# Nanobody variants against an Actinomycetes HPF/RaiA family ribosome-associated protein

Target sequence: MHETHRDWSEPAFLTSGPVTEDERAAAREAVRAALEGTRETVRSVRVTLSVIDDPSLPRPALAQAVVEVGGGRLRAQAAARDLTEAIDLLRRRLSVRTACLRAG

Starting nanobody (VHH) sequence: QWQLVESGGGLVQAGGSLRLSCTASGRDFSLSIFGWYRQTAGNEREWVAYITPNDFTIYADSVKGRFTISRDNAKNTVYLQMNSLKPEDTAVYYCAAIPLSRNVRTPKKNLYSWGQGTPVTVSS

A model of the two together, with the target as the first chain:
Amino acid sequence: MHETHRDWSEPAFLTSGPVTEDERAAAREAVRAALEGTRETVRSVRVTLSVIDDPSLPRPALAQAVVEVGGGRLRAQAAARDLTEAIDLLRRRLSVRTACLRAG
Amino acid sequence: QWQLVESGGGLVQAGGSLRLSCTASGRDFSLSIFGWYRQTAGNEREWVAYITPNDFTIYADSVKGRFTISRDNAKNTVYLQMNSLKPEDTAVYYCAAIPLSRNVRTPKKNLYSWGQGTPVTVSS
């Protein structure tokens, strides 16, 4: 049995480093908000959240989303000082990608 | 769990270029963050660059604009293109892999796998 339908409100998470449940929930909401208003079917969402365990790094927190939507794929990503900031940047960048999908 | 083999190091004059390769064998190459680190004698390893599964790249300030990290998932290989080399880039360069987990866990530290290192010497 091959099931391709997914509840896109439940992203497939990939993580490394100290990533909390609150941060995963924030990323889930950021993707939901960024995709709000699209009329294309979202087939899958993958979210990567990582914090590199090196306090000397200026932007150790990474957030990425890959969204399969309609007949294509949207990708957005951000690096920041912490995951809260990275997730907010991700939301804004993904919103731009979603808007471009409607215009094109 | 990973075997990482670096190659491409050597002796080069300042201003020159080298391309390092890291061939990885093991689990999900495409689901790992890969990075390059370097170490000089008597010092701790210094982060240089890393690349995520979706080709998001991040660089140390000291190498920005000179070094480019890339990956080829078909060849299970990570590259570091080093241009405009300086004597202070002299080090042993290590490839590192940080596997991403589908299981939602919050370990205290990243799980690193390391190669054996490839030495780079930049002469003035």

The site consists mainly of β-strands and adjoining loops. The nanobody's CDR3 lies along target Leu14, Thr15 and Ser16 and reaches loop residue Ile52, while CDR2 covers target Leu62, Val66 and Gln77 to Ala79. Residues are numbered sequentially along each chain, without an antibody numbering scheme.

All structures and outcomes are computed, and none is measured experimentally. Each trial makes one swap in the reference, the best-ranked design up to that point, and is compared with it.

## The CDR3 strand contact and the CDR2 patch

In trial 1, S101Y raises predicted affinity and is carried forward. Serine and tyrosine make the same backbone-to-backbone hydrogen bond with target Thr15, so the new contacts lie elsewhere. Binder Leu31 now rests against target Leu14, and binder Asn54 and Pro99 gain backbone hydrogen bonds to target Gln64 and Ser16, respectively. Tyrosine may act indirectly, by influencing how the loops sit.

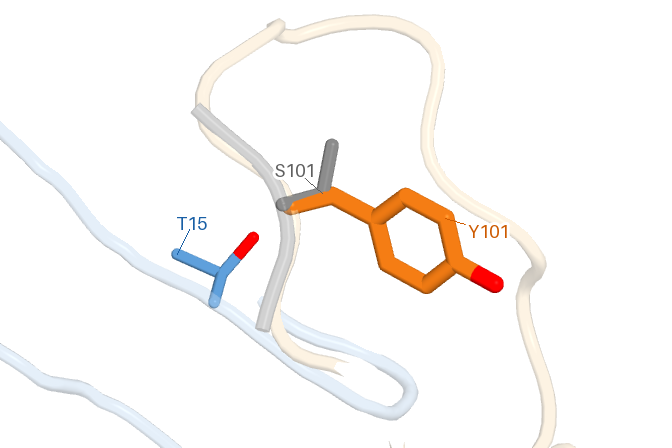
The S101Y swap near target Thr15, with the old side chain in gray, the new one in orange and the target in blue. These views use one predicted model apiece and draw its polar contacts as dashes; a bond that most other predictions lack is treated as absent in the text.

Trial 2, F56V, ranks far lower. In CDR2, Phe56 spreads across target Leu62, Gln77, Ala78 and Ala79, whereas valine reaches only Gln77. Although hydrophobic, valine is probably too short to cover this largely nonpolar patch.

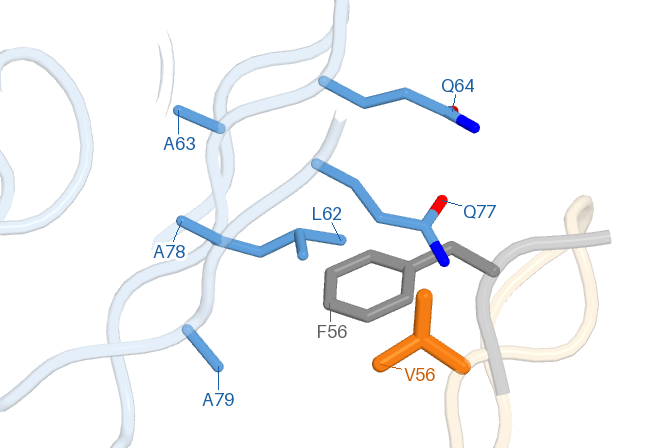
F56V with target Leu62 to Gln64 and Gln77 to Ala79.

With R102A in trial 3, predicted affinity is essentially unchanged, and the reference keeps arginine. The long side chain of CDR3 Arg102 lies against target Leu14, while alanine only grazes target Phe13, Leu14 and Arg24. Binder Lys64 also comes near the similarly charged target Arg59. The arginine's packing appears to be dispensable.

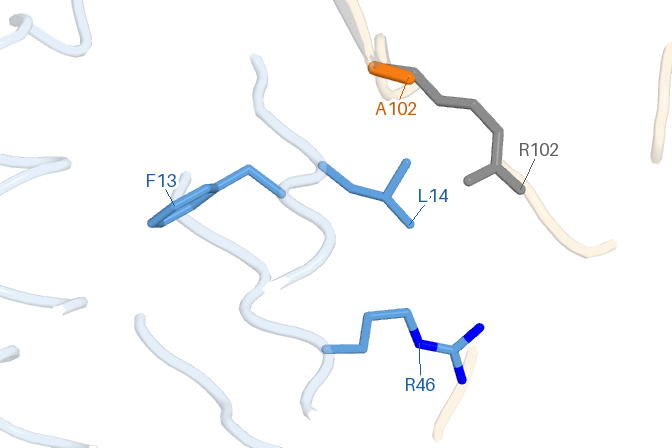
R102A with target Phe13, Leu14 and Arg46.

Y101I lowers predicted affinity in trial 4. The main-chain bond to target Thr15 survives, but the contacts that arrived with tyrosine, made by binder Leu31, Asn54 and Pro99, disappear. This suggests that a hydrophobic side chain alone does not reproduce tyrosine's effect on the loops.

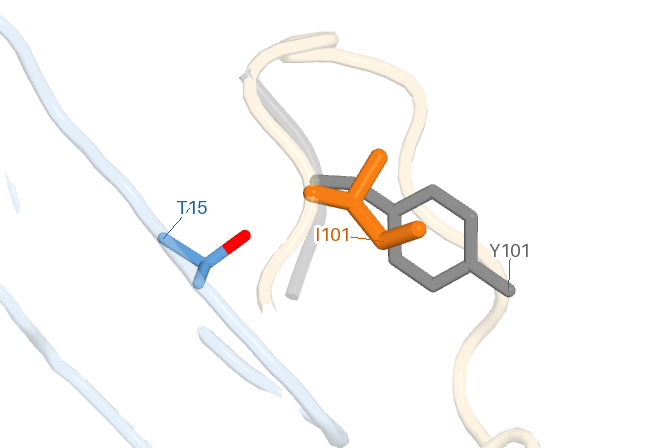
Y101I beside target Thr15.

In trial 5, F56H ranks far lower. The model yields no reliable placement for this variant, so its contacts cannot be compared with those of phenylalanine. Histidine retains a ring, but a smaller, more polar one that plausibly suits the surface around target Leu62 and Ala79 poorly.

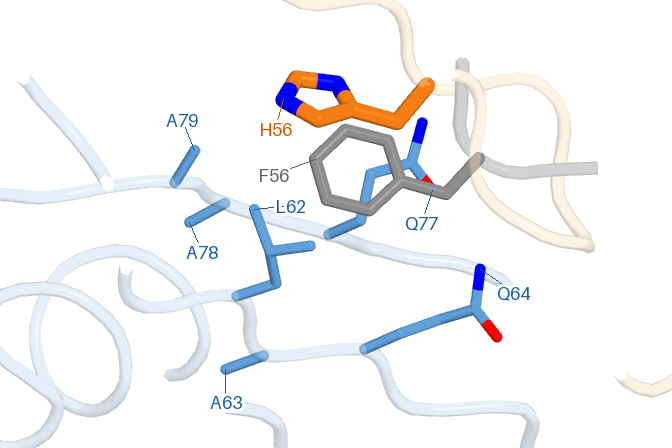
F56H with target Leu62 to Gln64 and Gln77 to Ala79.

Predicted affinity falls with I58W in trial 6. CDR2 Ile58 sits against target Leu62, while tryptophan meets target Ala79 instead. Binder Phe56 also loses Leu62, binder Leu31 leaves target Leu14, and binder Asn54 loses its backbone bond to target Gln64. The bulky indole seems to disturb the fit of its neighbours.

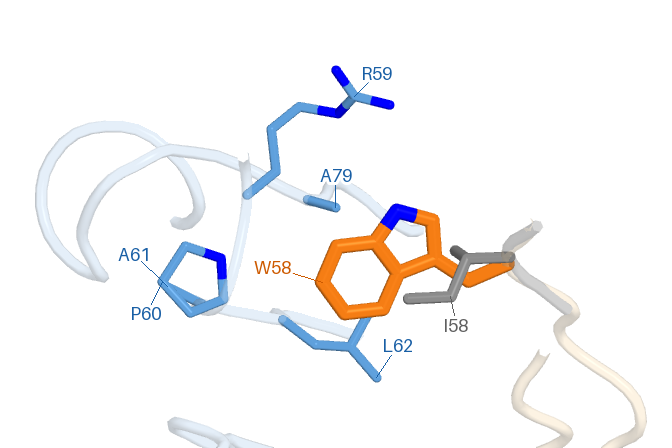
I58W with target Arg59 to Leu62 and Ala79.

## Packing around target Ile52 and Leu62

Trial 7 introduces I98N, and predicted affinity falls sharply. CDR3 Ile98 makes a hydrophobic contact with target Ile52, whereas asparagine merely brushes target Ser16, Ser50 and Ile52. Binder Tyr112 settles onto Ile52, but binder Leu31 loses target Leu14, and binder Thr52 and Asn54 lose their hydrogen bonds to target Gln64. A polar amide is probably a poor partner for the target's aliphatic side chain.

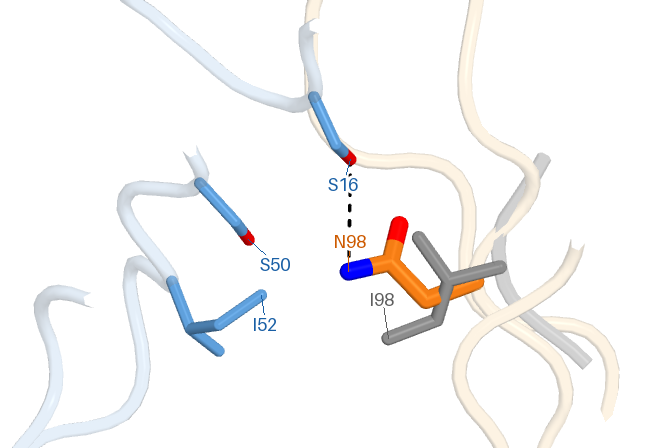
I98N with target Ser16, Ser50 and Ile52.

F56L ranks lower in trial 8. Leucine contacts target Gln64 and Gln77 but gives up Leu62, Ala78 and Ala79, and the backbone bond between binder Asn54 and target Gln64 is lost. The penalty is smaller than for valine or histidine, consistent with both size and nonpolar character mattering here.

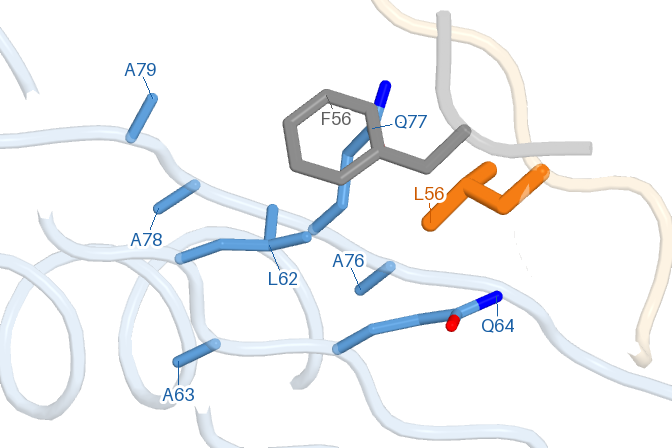
F56L with target Leu62 to Gln64 and Ala76 to Ala79.

## The CDR3 and CDR1 backbones

In trial 9, P99A ranks higher and joins Tyr101 in the reference. Alanine preserves the backbone hydrogen bond from this CDR3 position to target Ser16, and binder Thr106 gains a hydrogen bond to target Thr15. Removing the proline ring may let the loop adjust to the target strand.

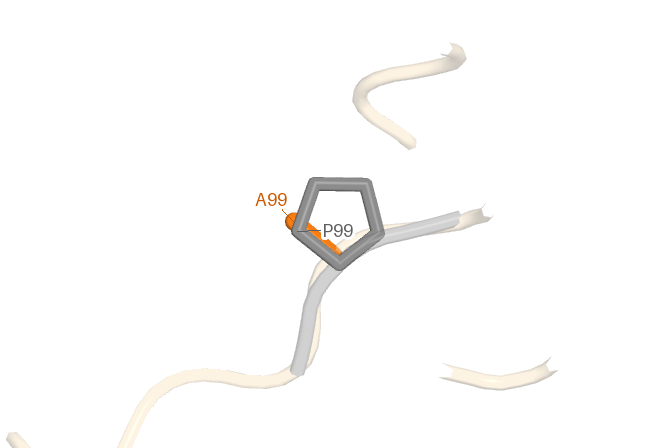
P99A, with no target residue near enough to be drawn.

Predicted affinity rises markedly with S32G in trial 10, and this swap is also retained. Neither serine nor glycine at this CDR1 position holds a persistent target contact. The only addition is a backbone hydrogen bond between binder Asn54 and target Arg75. Glycine allows backbone shapes that other residues disfavor, which could help the loops settle, but the contacts do not explain the size of the gain.

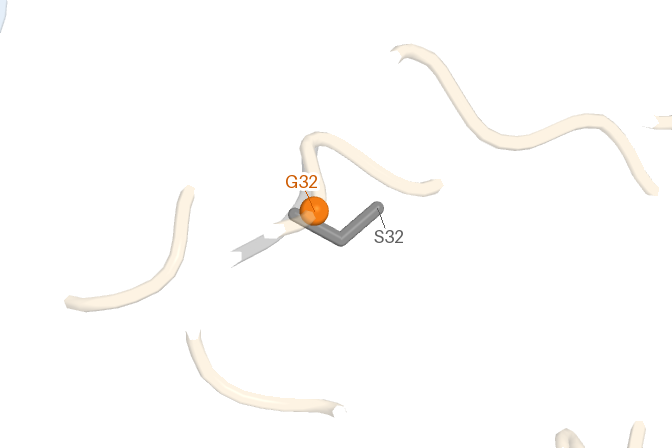
S32G, with no target residue within drawing distance.

## The flanks of the interface

Trial 11, R102K, ranks about level with the reference and is not adopted. Lysine lies against target Leu14 as arginine does, offering a similarly long chain and the same charge. Together with the alanine result, this points to a tolerant position.

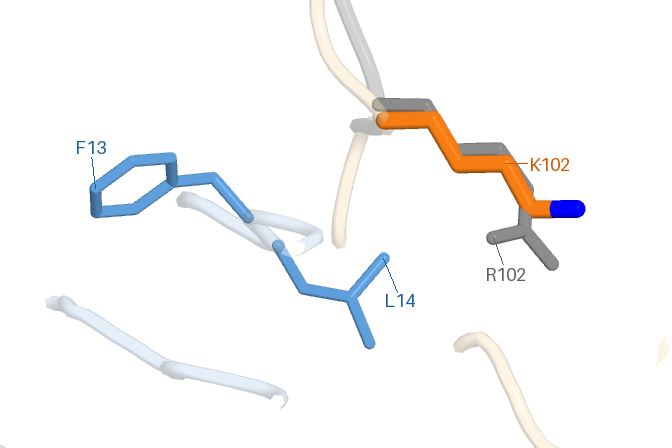
R102K with target Phe13 and Leu14.

N103H leaves predicted affinity about the same in trial 12, so asparagine stays. Both residues make only glancing contact with target Thr15, which probably gives this CDR3 side chain little influence.

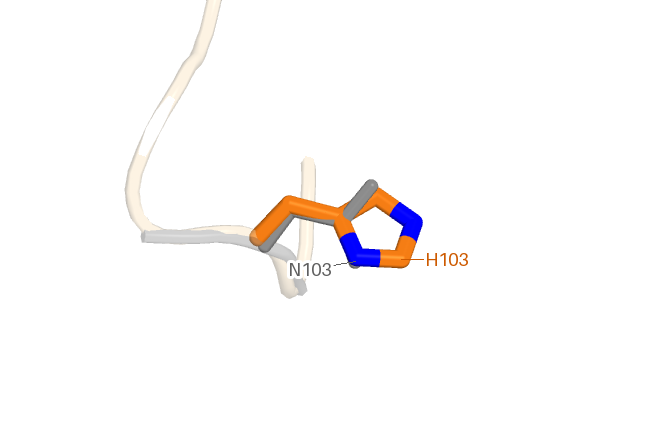
N103H, with no target residue close enough to appear.

In trial 13, Y112L ranks lower. CDR3 Tyr112 skims target Ile52, Asp53 and Asp54, while leucine keeps no lasting contact. Such light contacts do not clearly account for the loss, although the ring might shield the edge of the interface or support the binder's own loop.

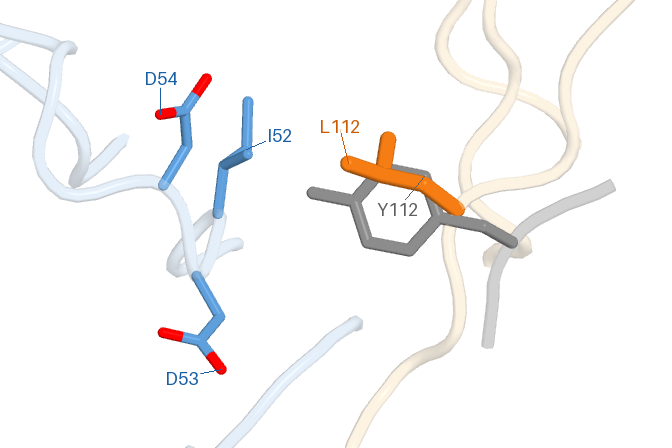
Y112L with target Ile52, Asp53 and Asp54.

Predicted affinity holds steady with N54F in trial 14, and the reference is unchanged. Phenylalanine keeps this CDR2 position's backbone bonds to target Gln64 and Arg75 and its contact with target Val66, and adds packing against target Arg46. The backbone bonds evidently do not require asparagine, and the extra packing brings no clear benefit.

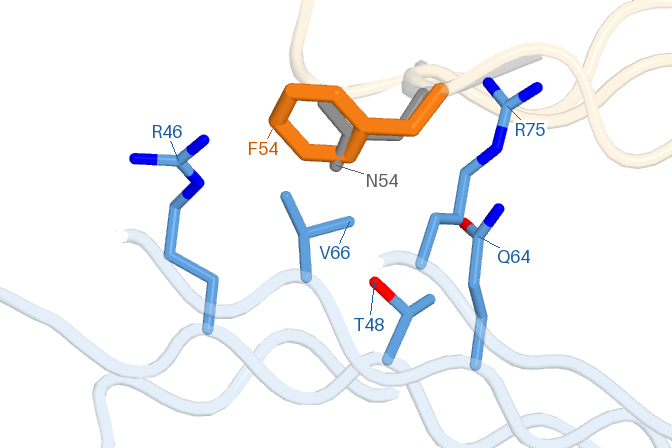
N54F with target Arg46, Thr48, Gln64, Val66 and Arg75.

## Side chains over the target strands

Trial 15, Y101R, lowers predicted affinity. The main-chain bond to target Thr15 again persists, but binder Arg102 now sits near the likewise positive target Arg46. In CDR2, Asn54 loses its backbone bond to target Gln64 and Phe56 loses target Leu62. Charge repulsion may contribute, although the serine and isoleucine variants suggest that the absence of tyrosine is itself costly.

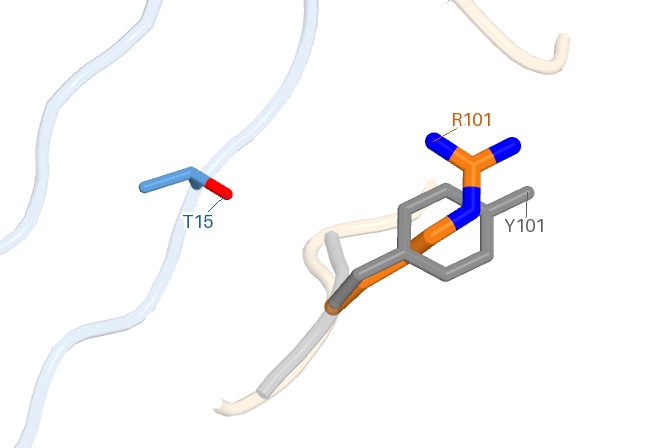
Y101R beside target Thr15.

L100R ranks far lower in trial 16. CDR3 Leu100 nestles among target Leu14, Thr15 and Thr48. Arginine retains Leu14 and Thr48 and even forms a hydrogen bond to the latter, but it loses Thr15, and binder Leu31 parts from target Leu14. The new bond probably cannot repay the cost of placing a charge where a hydrophobic group packed.

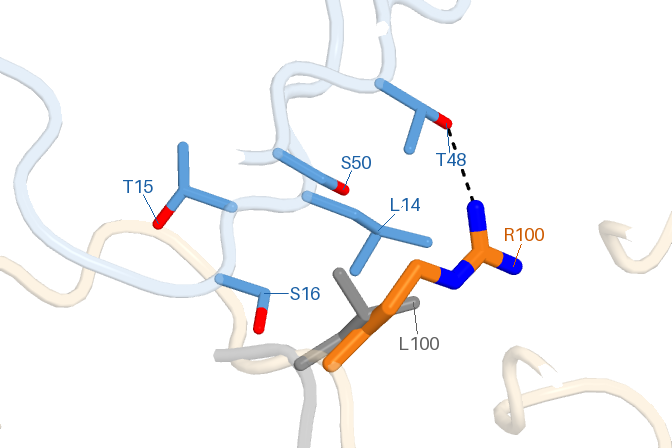
L100R with target Leu14, Thr15, Ser16, Thr48 and Ser50.

Trial 17 repeats F56L on the reference that now carries Ala99 and Gly32, and predicted affinity falls again. This time leucine keeps target Leu62 and Gln77, but it still misses Ala78 and Ala79, and binder Asn54 loses target Val66. The modelled preference for phenylalanine thus holds in both backgrounds.

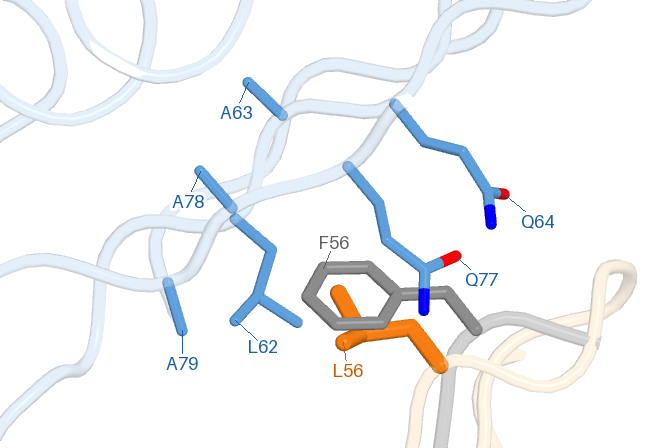
F56L with target Leu62 to Gln64 and Gln77 to Ala79.

## The whole interface

The best-ranked design combines S101Y, P99A and S32G. It ranks far higher than the starting nanobody, and its interface is predicted with confidence.

Final sequence: QWQLVESGGGLVQAGGSLRLSCTASGRDFSLGIFGWYRQTAGNEREWVAYITPNDFTIYADSVKGRFTISRDNAKNTVYLQMNSLKPEDTAVYYCAAIALYRNVRTPKKNLYSWGQGTPVTVSS

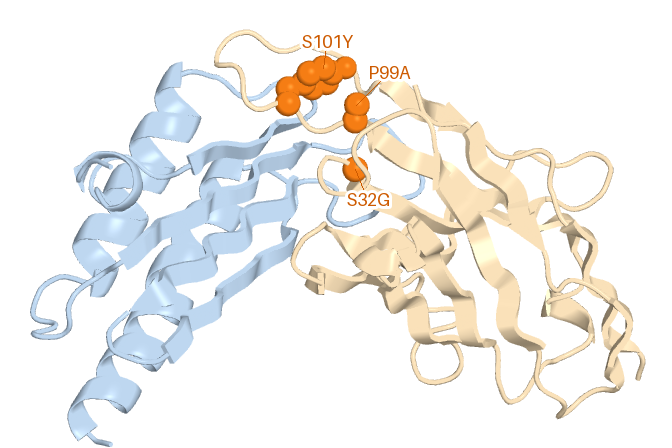
The final complex, with the target in pale blue, the binder in pale orange and the side chains that differ from the start as orange spheres.

The predictions favor a binder built on nonpolar packing. Phe56 provides a broad ring over target Leu62 and Gln77 to Ala79, with the compact Ile58 beside it. Ile98 supplies an aliphatic partner for target Ile52, and Leu100 does the same for target Leu14, Thr15 and Thr48. Around these residues, binder positions 99 and 101 make backbone hydrogen bonds to target Ser16 and Thr15, and position 54 to target Gln64 and Arg75.

The predictions also favor Gly32, Ala99, Tyr101 and Tyr112, possibly through loop shape more than direct side-chain contact. Binder positions 54, 102 and 103 tolerate the substitutions tried. The changes to avoid, as modelled, are a smaller or more polar residue at 56, a bulky ring at 58, a polar or charged group at 98 or 100, and loss of tyrosine at 101 or 112.